Client: The target is a SpoVG-like protein from Candidatus Deianiraea vastatrix: MNDYVTEINIEIVKPQNGLIGFANIVIEGNIYLFGIAIYKKLNAEGYRLLYPKKNGFSLFHPINKETSIAIEEAIFSKLKSVINKSCEGYDRYNSDNNSSL

The starting binder is a nanobody: EVQLVESGGGLVRAGGSLRLSCAASLRTSSLYILIMGWFRQDPGKEREFVAAISRFSGRTSYPDSVKGRFTISKDNARNAVYLQMNNLKPEDTAVYYCAVIAMDVDVLELFDYWGQGTQVTVSS

In silico complex, binder last:
Amino acid sequence: MNDYVTEINIEIVKPQNGLIGFANIVIEGNIYLFGIAIYKKLNAEGYRLLYPKKNGFSLFHPINKETSIAIEEAIFSKLKSVINKSCEGYDRYNSDNNSSL
Amino acid sequence: EVQLVESGGGLVRAGGSLRLSCAASLRTSSLYILIMGWFRQDPGKEREFVAAISRFSGRTSYPDSVKGRFTISKDNARNAVYLQMNNLKPEDTAVYYCAVIAMDVDVLELFDYWGQGTQVTVSS
């Protein structure tokens, strides 16, 4: 577990325009952040995050590269685990969208 | 773009209970509801936060004024949210509004949507 990001919950959604899901996280056991969108990159491998905005204003975002990378690494590691369980060669006991995501 | 319909308001004696319901209808597939909640307002006063629930994780939040007396819950299949209000006091008298925060992925922003409100009146 990343000591900085202490909880991660991912909801996979029906893909639309690159969006594949949302993440909610807890920072250092103390700050709950929700509404981080997860996009699959167009024309490249991997994913990117979009931090939430309202009326053109960012509600929260990392203010330095080290924090941005720490959050990305935590979320993308969890995302890959969730995706790898969904179907491929393993199958079965999942097909659900429960908290094991 | 989200239509919210509240029900369950009314008149009740102090110490009594009411259960509010709110159903959300999404008008487009680009909207994803992230938070559902309740606010209340007396005439001439600012709207007061009452309860919220995360649609995904189920995490809840309450101000001290209602903590322990009010419980928010959800039914994701029906896009519905409920507020169980117990041990009601005259100061809980207000119009109660359902609200949601949703992401619109076509414009990559959050929006809030509000119901029309339902009156709750608590008499001595």
């Amino acid at each position: 577990m990343n000591d900085y990001v202490t909880e991660i919950n991912i909801e996979i959604v029906k893909p639309q325009n690159g969006l594949i899901g949302f993440a909610n996280i807890v920072i250092e056991g103390n700050i709950y952040l929700f509404g981080i969108a997860i996009y699959k990159k167009l024309n490249a491998e991997g994913y990117r995050l979009l931090y939430p905005k309202k009326n053109g204003f960012s509600l929260f975002h990392p203010i330095n590269k080290e924090t941005s990378i720490a959050i990305e690494e935590a979320i993308f590691s969890k995302l890959k685990s969730v995706i790898n369980k969904s179907c491929e060669g393993y199958d079965r006991y999942n097909s659900d969208n429960n908290s094991s995501l | 773009e989200v239509q919210l319909v509240e029900s369950g308001g009314g008149l009740v004696r102090a110490g009594g209970s009411l259960r509010l319901s709110c159903a959300a209808s999404l008008r487009t597939s680009s909207l994803y509801i992230l938070i559902m909640g309740w606010f209340r307002q007396d005439p001439g006063k600012e709207r007061e936060f009452v309860a919220a629930i995360s649609r995904f994780s189920g995490r809840t939040s309450y101000p001290d004024s209602v903590k322990g007396r009010f419980t928010i819950s959800k039914d994701n299949a029906r896009n519905a949210v409920y507020l169980q209000m117990n041990n009601l006091k005259p100061e809980d008298t207000a119009v109660y509004y359902c609200a949601v925060i949703a992401m619109d992925v076509d414009v990559l922003e959050l929006f809030d949507y509000w119901g029309q409100g339902t009156q709750v009146t608590v008499s001595s």

How does it sit?

Consultant: All structures and outcomes here are computed, not measured. Numbering runs sequentially along each chain. The binder's CDR1 loop lies against target Val13, Leu19, Phe22 and Phe34. CDR2 meets target Glu7, Glu11 and Tyr32, while CDR3 reaches target Tyr39, Leu50 and the loop from Pro52 to Gly56.

Client: Take binder tyrosine 32 to asparagine, phenylalanine 56 to tryptophan and leucine 110 to aspartate. Stronger or weaker?

Consultant: Predicted much weaker, with no reliable placement. Binder Tyr32 normally covers target Val13, Leu19 and Phe22, and Leu110 rests on target Pro52. Small polar replacements may suit these greasy surfaces poorly.

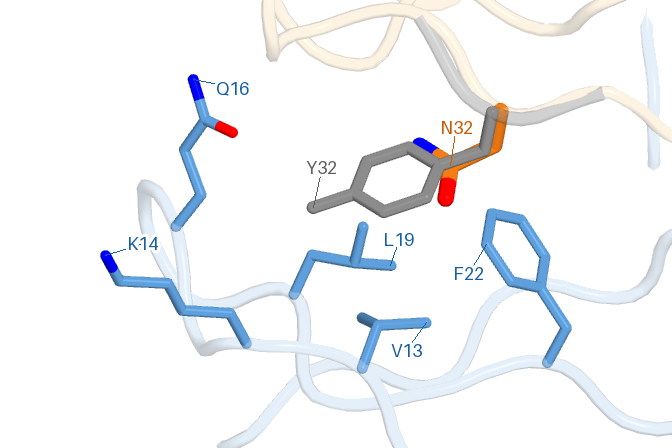
Tyrosine 32 to asparagine, overlaid on the earlier pose near Val13, Leu19 and Phe22, with the old side chain gray, the new orange and target residues blue. Each close-up shows one of several predicted models, with close polar atoms joined by dashes; the description keeps to bonds found in a majority of the models.

Client: Explain what phenylalanine 56 to tyrosine does, with leucines 108 and 110 both to isoleucine.

Consultant: They impair predicted binding. Each keeps its partners, but binder Val105 leaves target Gln16 and other CDR3 contacts shift. Isoleucine's branching near the backbone may reshape the loop.

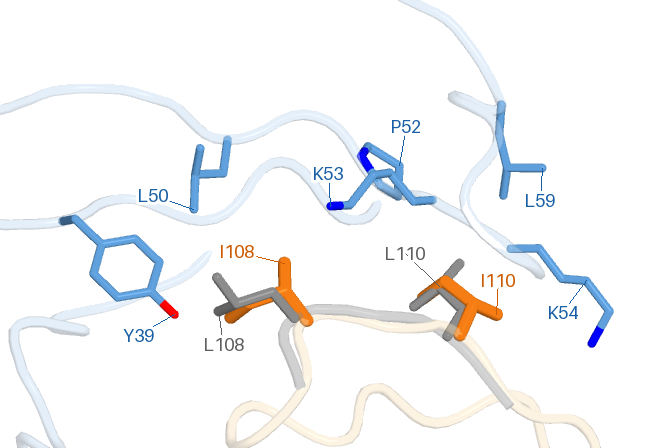
Leucines 108 and 110 to isoleucine, near target Tyr39, Leu50 and Pro52.

Client: Is phenylalanine 56 to tyrosine alone a gain or a loss?

Consultant: Seemingly a wash in the predictions, so Phe56 stays. Either ring lies against target Glu11, which points to the isoleucines as the previous candidate's problem.

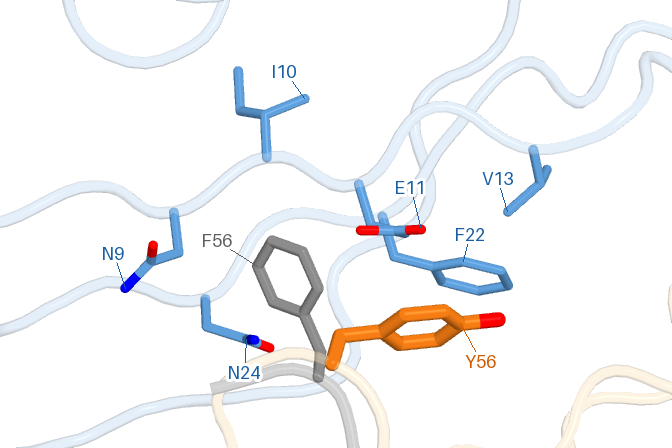
Phenylalanine 56 to tyrosine, near target Glu11 and Phe22.

Client: Does valine 105 to tyrosine cost us anything?

Consultant: Yes, predicted binding falls sharply and the pose becomes uncertain. Valine nestles against target Gln16 and Leu19, where a large ring may not fit.

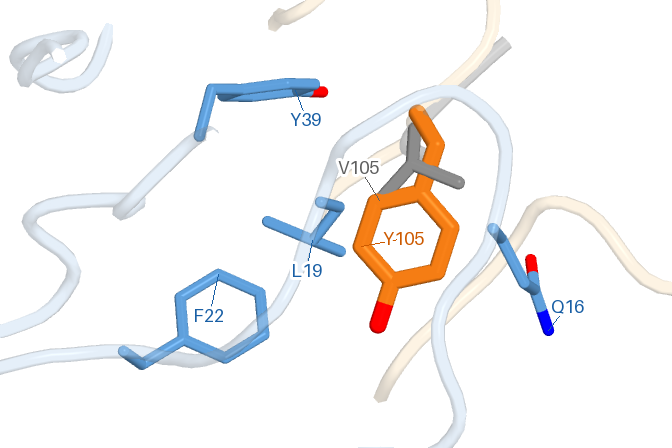
Valine 105 to tyrosine, near target Gln16 and Leu19.

Client: Sort isoleucine 35 to alanine: stronger, weaker or no change.

Consultant: Stronger, as modelled, and this becomes the working design. Both side chains touch target Phe34, so the contacts leave the gain unexplained.

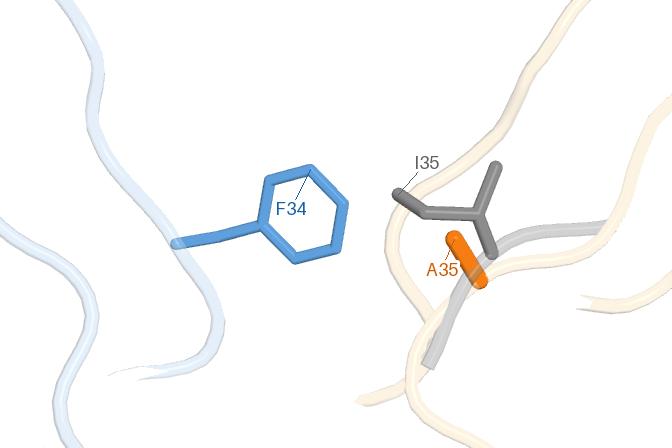
Isoleucine 35 to alanine, beside target Phe34.

Client: Is tyrosine 32 to arginine stronger or weaker than the working design?

Consultant: Predicted weaker. Arginine keeps Phe22 and the hydrogen bond that tyrosine now makes to target Gln16, but loses Val13, Leu19 and the bond to Lys14's backbone. A flexible, charged chain probably covers this patch less well than a ring.

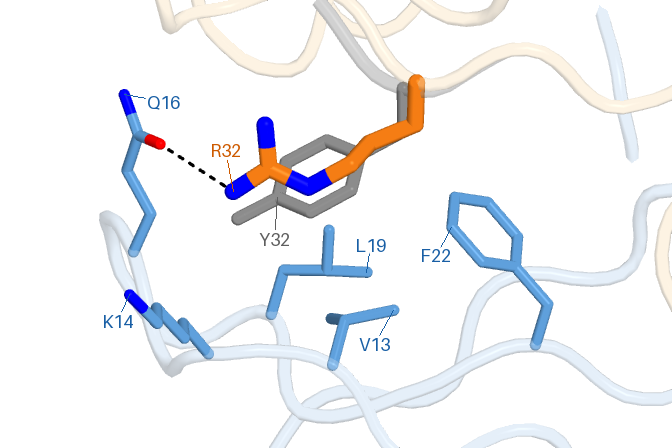
Tyrosine 32 to arginine, near target Val13, Gln16 and Phe22.

Client: What do serine 30 to valine, leucine 34 to valine and serine 57 to phenylalanine do?

Consultant: They badly impair predicted binding, leaving no trustworthy pose. Binder Ser57's hydrogen bond to target Tyr32 needs its hydroxyl, and valine may fall short of target Phe22, but neither cause is isolated.

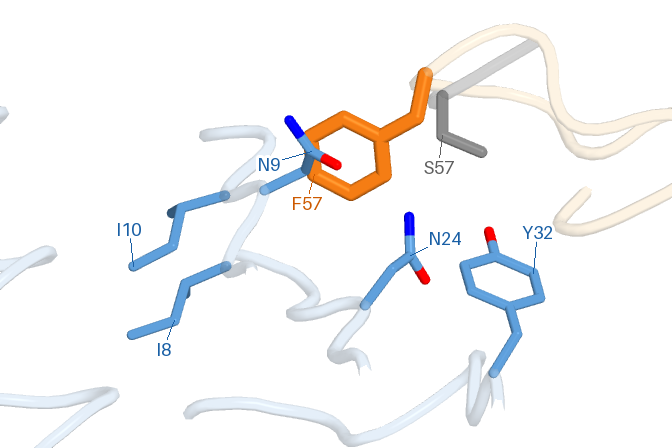
Serine 57 to phenylalanine, overlaid on the earlier pose near target Asn9 and Tyr32.

Client: Serine 29 to valine: gain or loss?

Consultant: Seemingly a loss in predicted binding. Either residue only grazes target Gln16, and the contacts offer no clear reason.

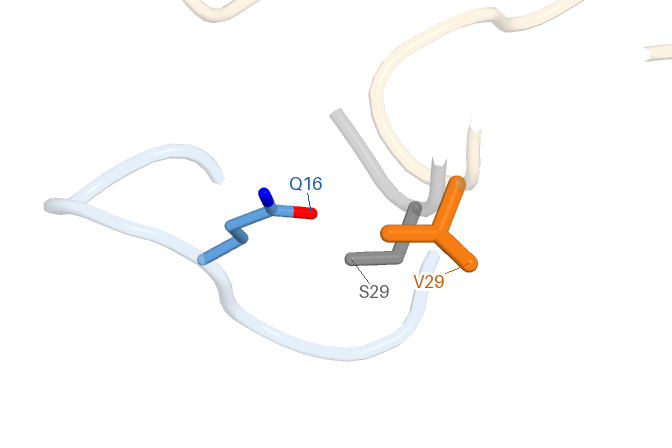
Serine 29 to valine, beside target Gln16.

Client: Do tyrosine 32 to lysine, phenylalanine 56 to leucine and leucine 108 to phenylalanine cost anything?

Consultant: Yes, predicted binding drops. Binder Leu56 finds new partners around target Asn9, and Phe108 adds target Leu19, but Lys32 retains only target Phe22. The extra packing may not repay losing the tyrosine.

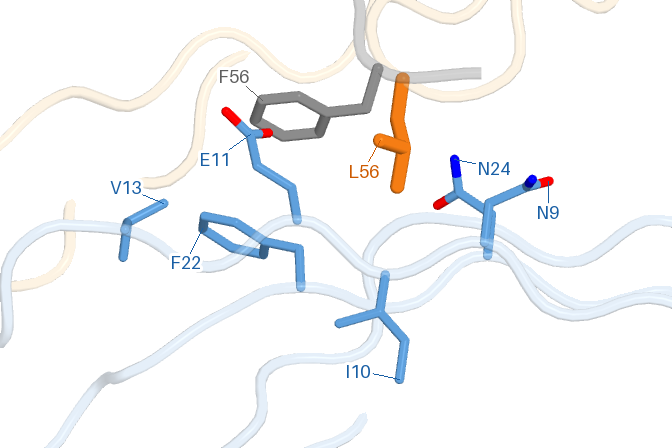
Phenylalanine 56 to leucine, near target Asn9, Glu11 and Asn24.

Client: Which bin takes arginine 59 to lysine?

Consultant: Weaker, by prediction. Both form a salt bridge with target Glu7 and lean on target Tyr32. Arginine's flat, broad tip may do this better, though the contacts show no difference.

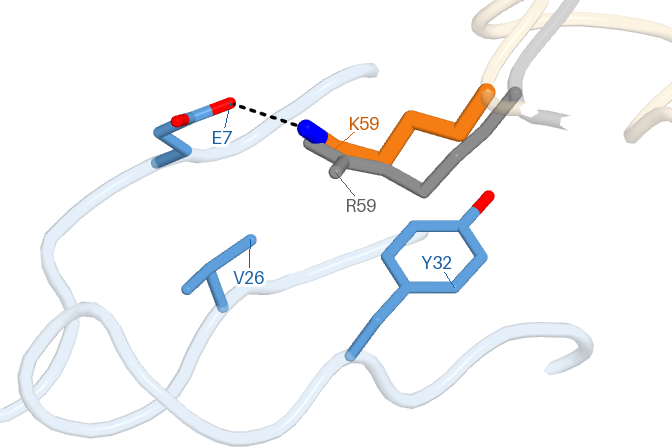
Arginine 59 to lysine, near target Glu7 and Tyr32.

Client: Stronger or weaker with tyrosine 32 to glutamine, methionine 103 to proline and phenylalanine 111 to tyrosine?

Consultant: Predicted far weaker, without a dependable pose. Binder Tyr32 and Met103 both cover target Phe22, and proline also constrains the backbone, but any of the three could be responsible.

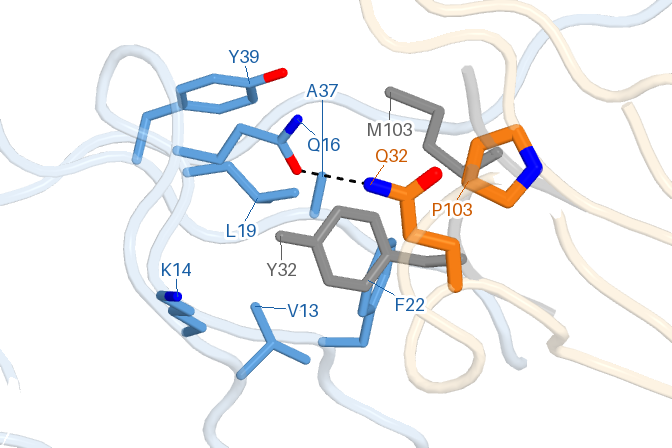
Tyrosine 32 to glutamine and methionine 103 to proline, around target Leu19 and Phe22.

Client: Explain serine 57 to threonine, arginine 59 to serine and glutamate 109 to arginine.

Consultant: They severely impair modelled binding, and no convincing placement emerges. Serine cannot form the salt bridge to target Glu7, and binder Arg109 would bring positive charge toward target Lys53 and Lys54. Both are plausible causes.

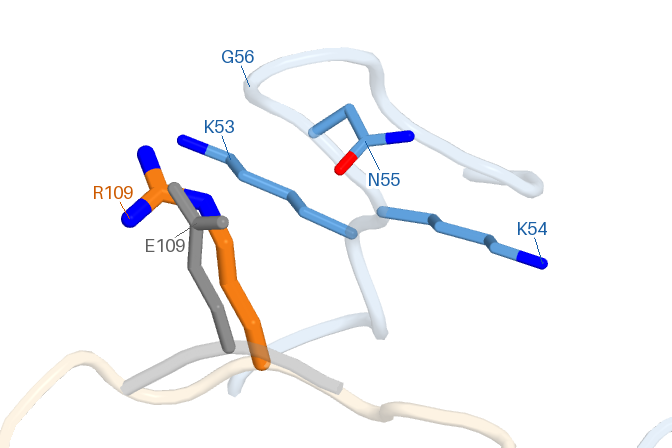
Glutamate 109 to arginine, near target Lys53, Asn55 and Gly56.

Client: Is phenylalanine 111 to tyrosine alone a gain or a loss?

Consultant: A large predicted loss, with the pose unresolved. Phenylalanine only brushes target Lys54, so the hydroxyl perhaps disturbs the binder's own loop. This replacement could account for the earlier combination containing it.

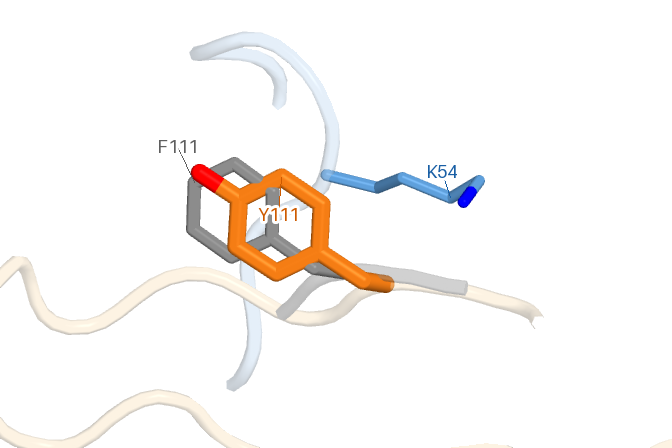
Phenylalanine 111 to tyrosine, beside target Lys54.

Client: Does leucine 108 to glutamate cost anything?

Consultant: No, it gains greatly in predicted binding and joins Ala35 in the working design. Leucine simply rests on target Tyr39 and Leu50. Glutamate keeps Leu50, hydrogen-bonds to Tyr39 and forms a salt bridge with target Arg48, apparently satisfying polar groups that leucine cannot.

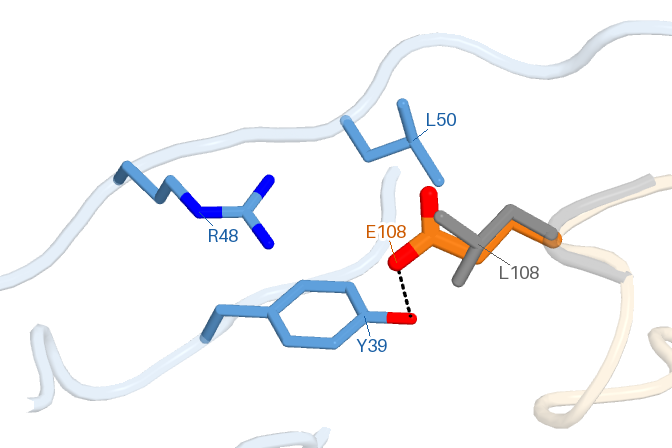
Leucine 108 to glutamate, near target Tyr39, Arg48 and Leu50.

Client: Sort serine 54 to aspartate, serine 57 to glycine and methionine 103 to phenylalanine.

Consultant: Predicted stronger, so all three enter the working design. Methionine touches target Phe22, whereas phenylalanine also reaches Leu19, Ala37 and Leu50, plausibly filling a hydrophobic hollow. Binder Asp54 keeps serine's hydrogen bond to target Tyr32 and adds packing, while Gly57 gives up its bond there. The credit cannot be divided.

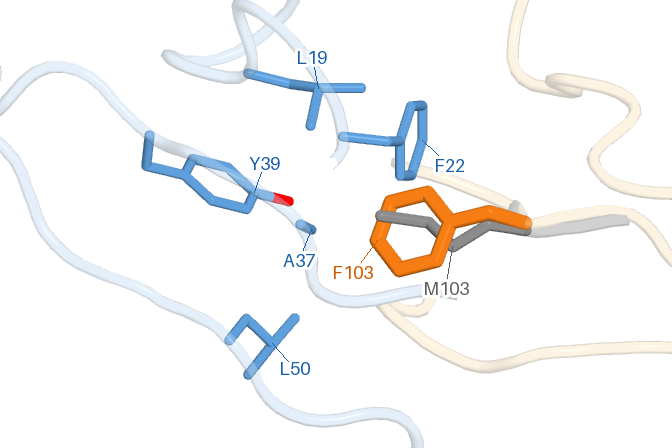
Methionine 103 to phenylalanine, among target Leu19, Phe22, Ala37 and Leu50.

Client: Are tyrosine 32 to glutamine, glycine 57 to serine and glutamate 109 to valine together stronger or weaker?

Consultant: Much weaker, as computed. Binder Ser57 regains its bond to target Tyr32, but Gln32 loses target Leu19 and the bonds to Lys14 and Gln16. Valine cannot make glutamate's bonds to the backbone of target Asn55 and Gly56. Those losses likely dominate.

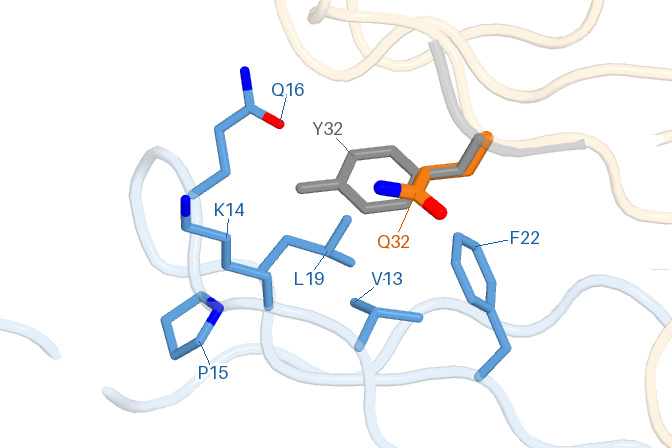
Tyrosine 32 to glutamine, near target Val13, Lys14 and Phe22.

Client: What does leucine 34 to phenylalanine do?

Consultant: It impairs predicted binding. The ring keeps target Phe22 and adds target Phe34 and Gly35, but binder Phe103 loses target Ala37. The added bulk may crowd that neighbour.

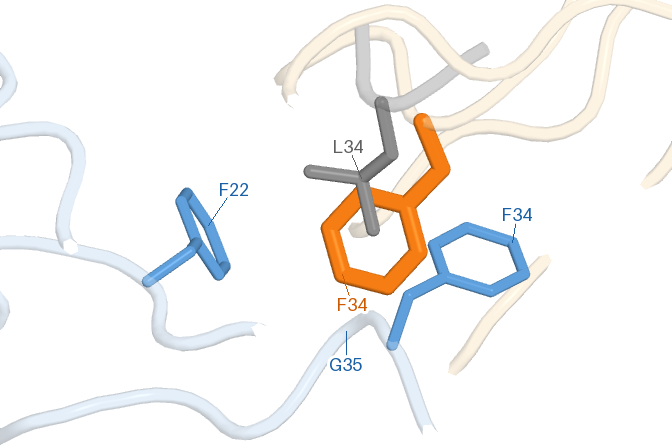
Leucine 34 to phenylalanine, near target Phe22, Phe34 and Gly35.

Client: Gain or loss for tyrosine 32 to histidine, phenylalanine 56 to glutamine and phenylalanine 103 to proline?

Consultant: A heavy predicted loss. Binder His32 and Gln56 find hydrogen bonds to target Glu11 and Asn24, respectively. However, His32 loses tyrosine's bonds, Pro103 keeps only target Phe22, and binder Glu108 loses its bond to Tyr39. The new polar contacts seem poor compensation.

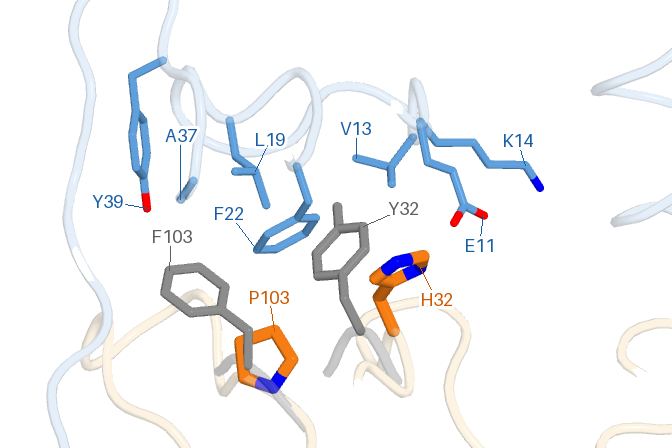
Tyrosine 32 to histidine and phenylalanine 103 to proline, near target Glu11, Leu19 and Phe22.

Client: Do serine 30 to tyrosine, tyrosine 32 to histidine and glutamate 109 to serine cost anything?

Consultant: Yes, predicted binding declines. Binder Tyr30, like serine, hardly reaches target Gln16. Histidine preserves tyrosine's packing but misses the target's Lys14 backbone, and Ser109 drops the bonds to target Asn55 and Gly56. Either loss could matter.

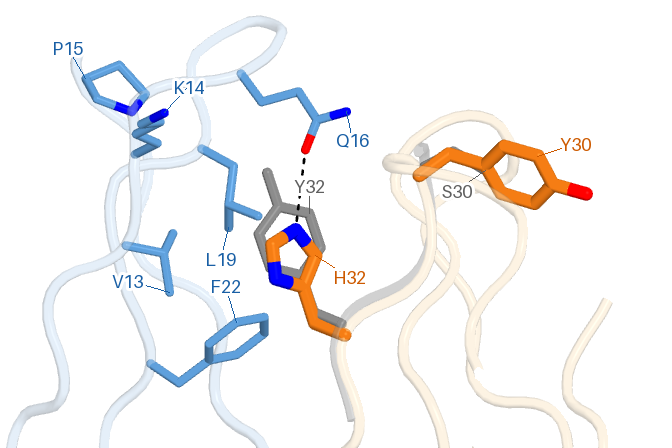
Tyrosine 32 to histidine and serine 30 to tyrosine, near target Lys14, Gln16 and Phe22.

Client: Which design is best overall?

Consultant: The one carrying Ala35, Asp54, Gly57, Phe103 and Glu108, predicted to bind far better than the start, with a confidently modelled interface: EVQLVESGGGLVRAGGSLRLSCAASLRTSSLYILAMGWFRQDPGKEREFVAAIDRFGGRTSYPDSVKGRFTISKDNARNAVYLQMNNLKPEDTAVYYCAVIAFDVDVEELFDYWGQGTQVTVSS

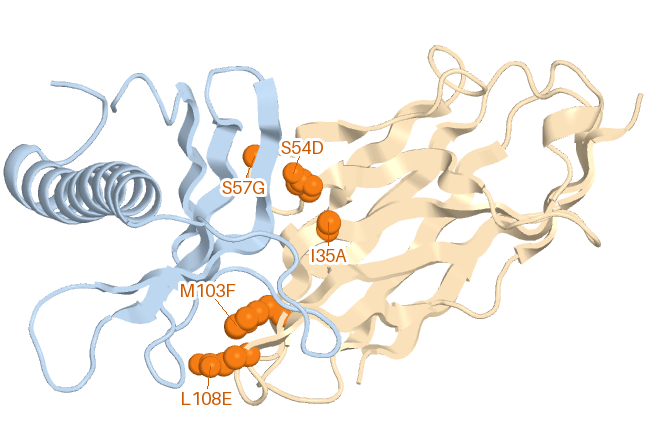
The final complex, with the target pale blue, the binder pale orange and side chains differing from the start as orange spheres.

Client: What does this target want from a binder?

Consultant: The predictions favor aromatic cover over the hydrophobic surface around target Leu19 and Phe22. Binder Tyr32 supplies that along with hydrogen bonds, and Phe103 fits there too, though its benefit appears only in combination. Around this core they favor complementary polar groups: binder Glu108 facing target Arg48 and Tyr39, Arg59 facing target Glu7, and Glu109 bonding to the target's loop backbone. Binder Leu110 and Asp112 also hold that loop throughout the working designs.

They favor alanine over isoleucine at binder position 35, and accept phenylalanine or tyrosine at 56. They disfavor replacing binder Tyr32, shortening Arg59 to lysine, putting valine at 29, adding a hydroxyl to Phe111, and placing large rings at 34 or 105.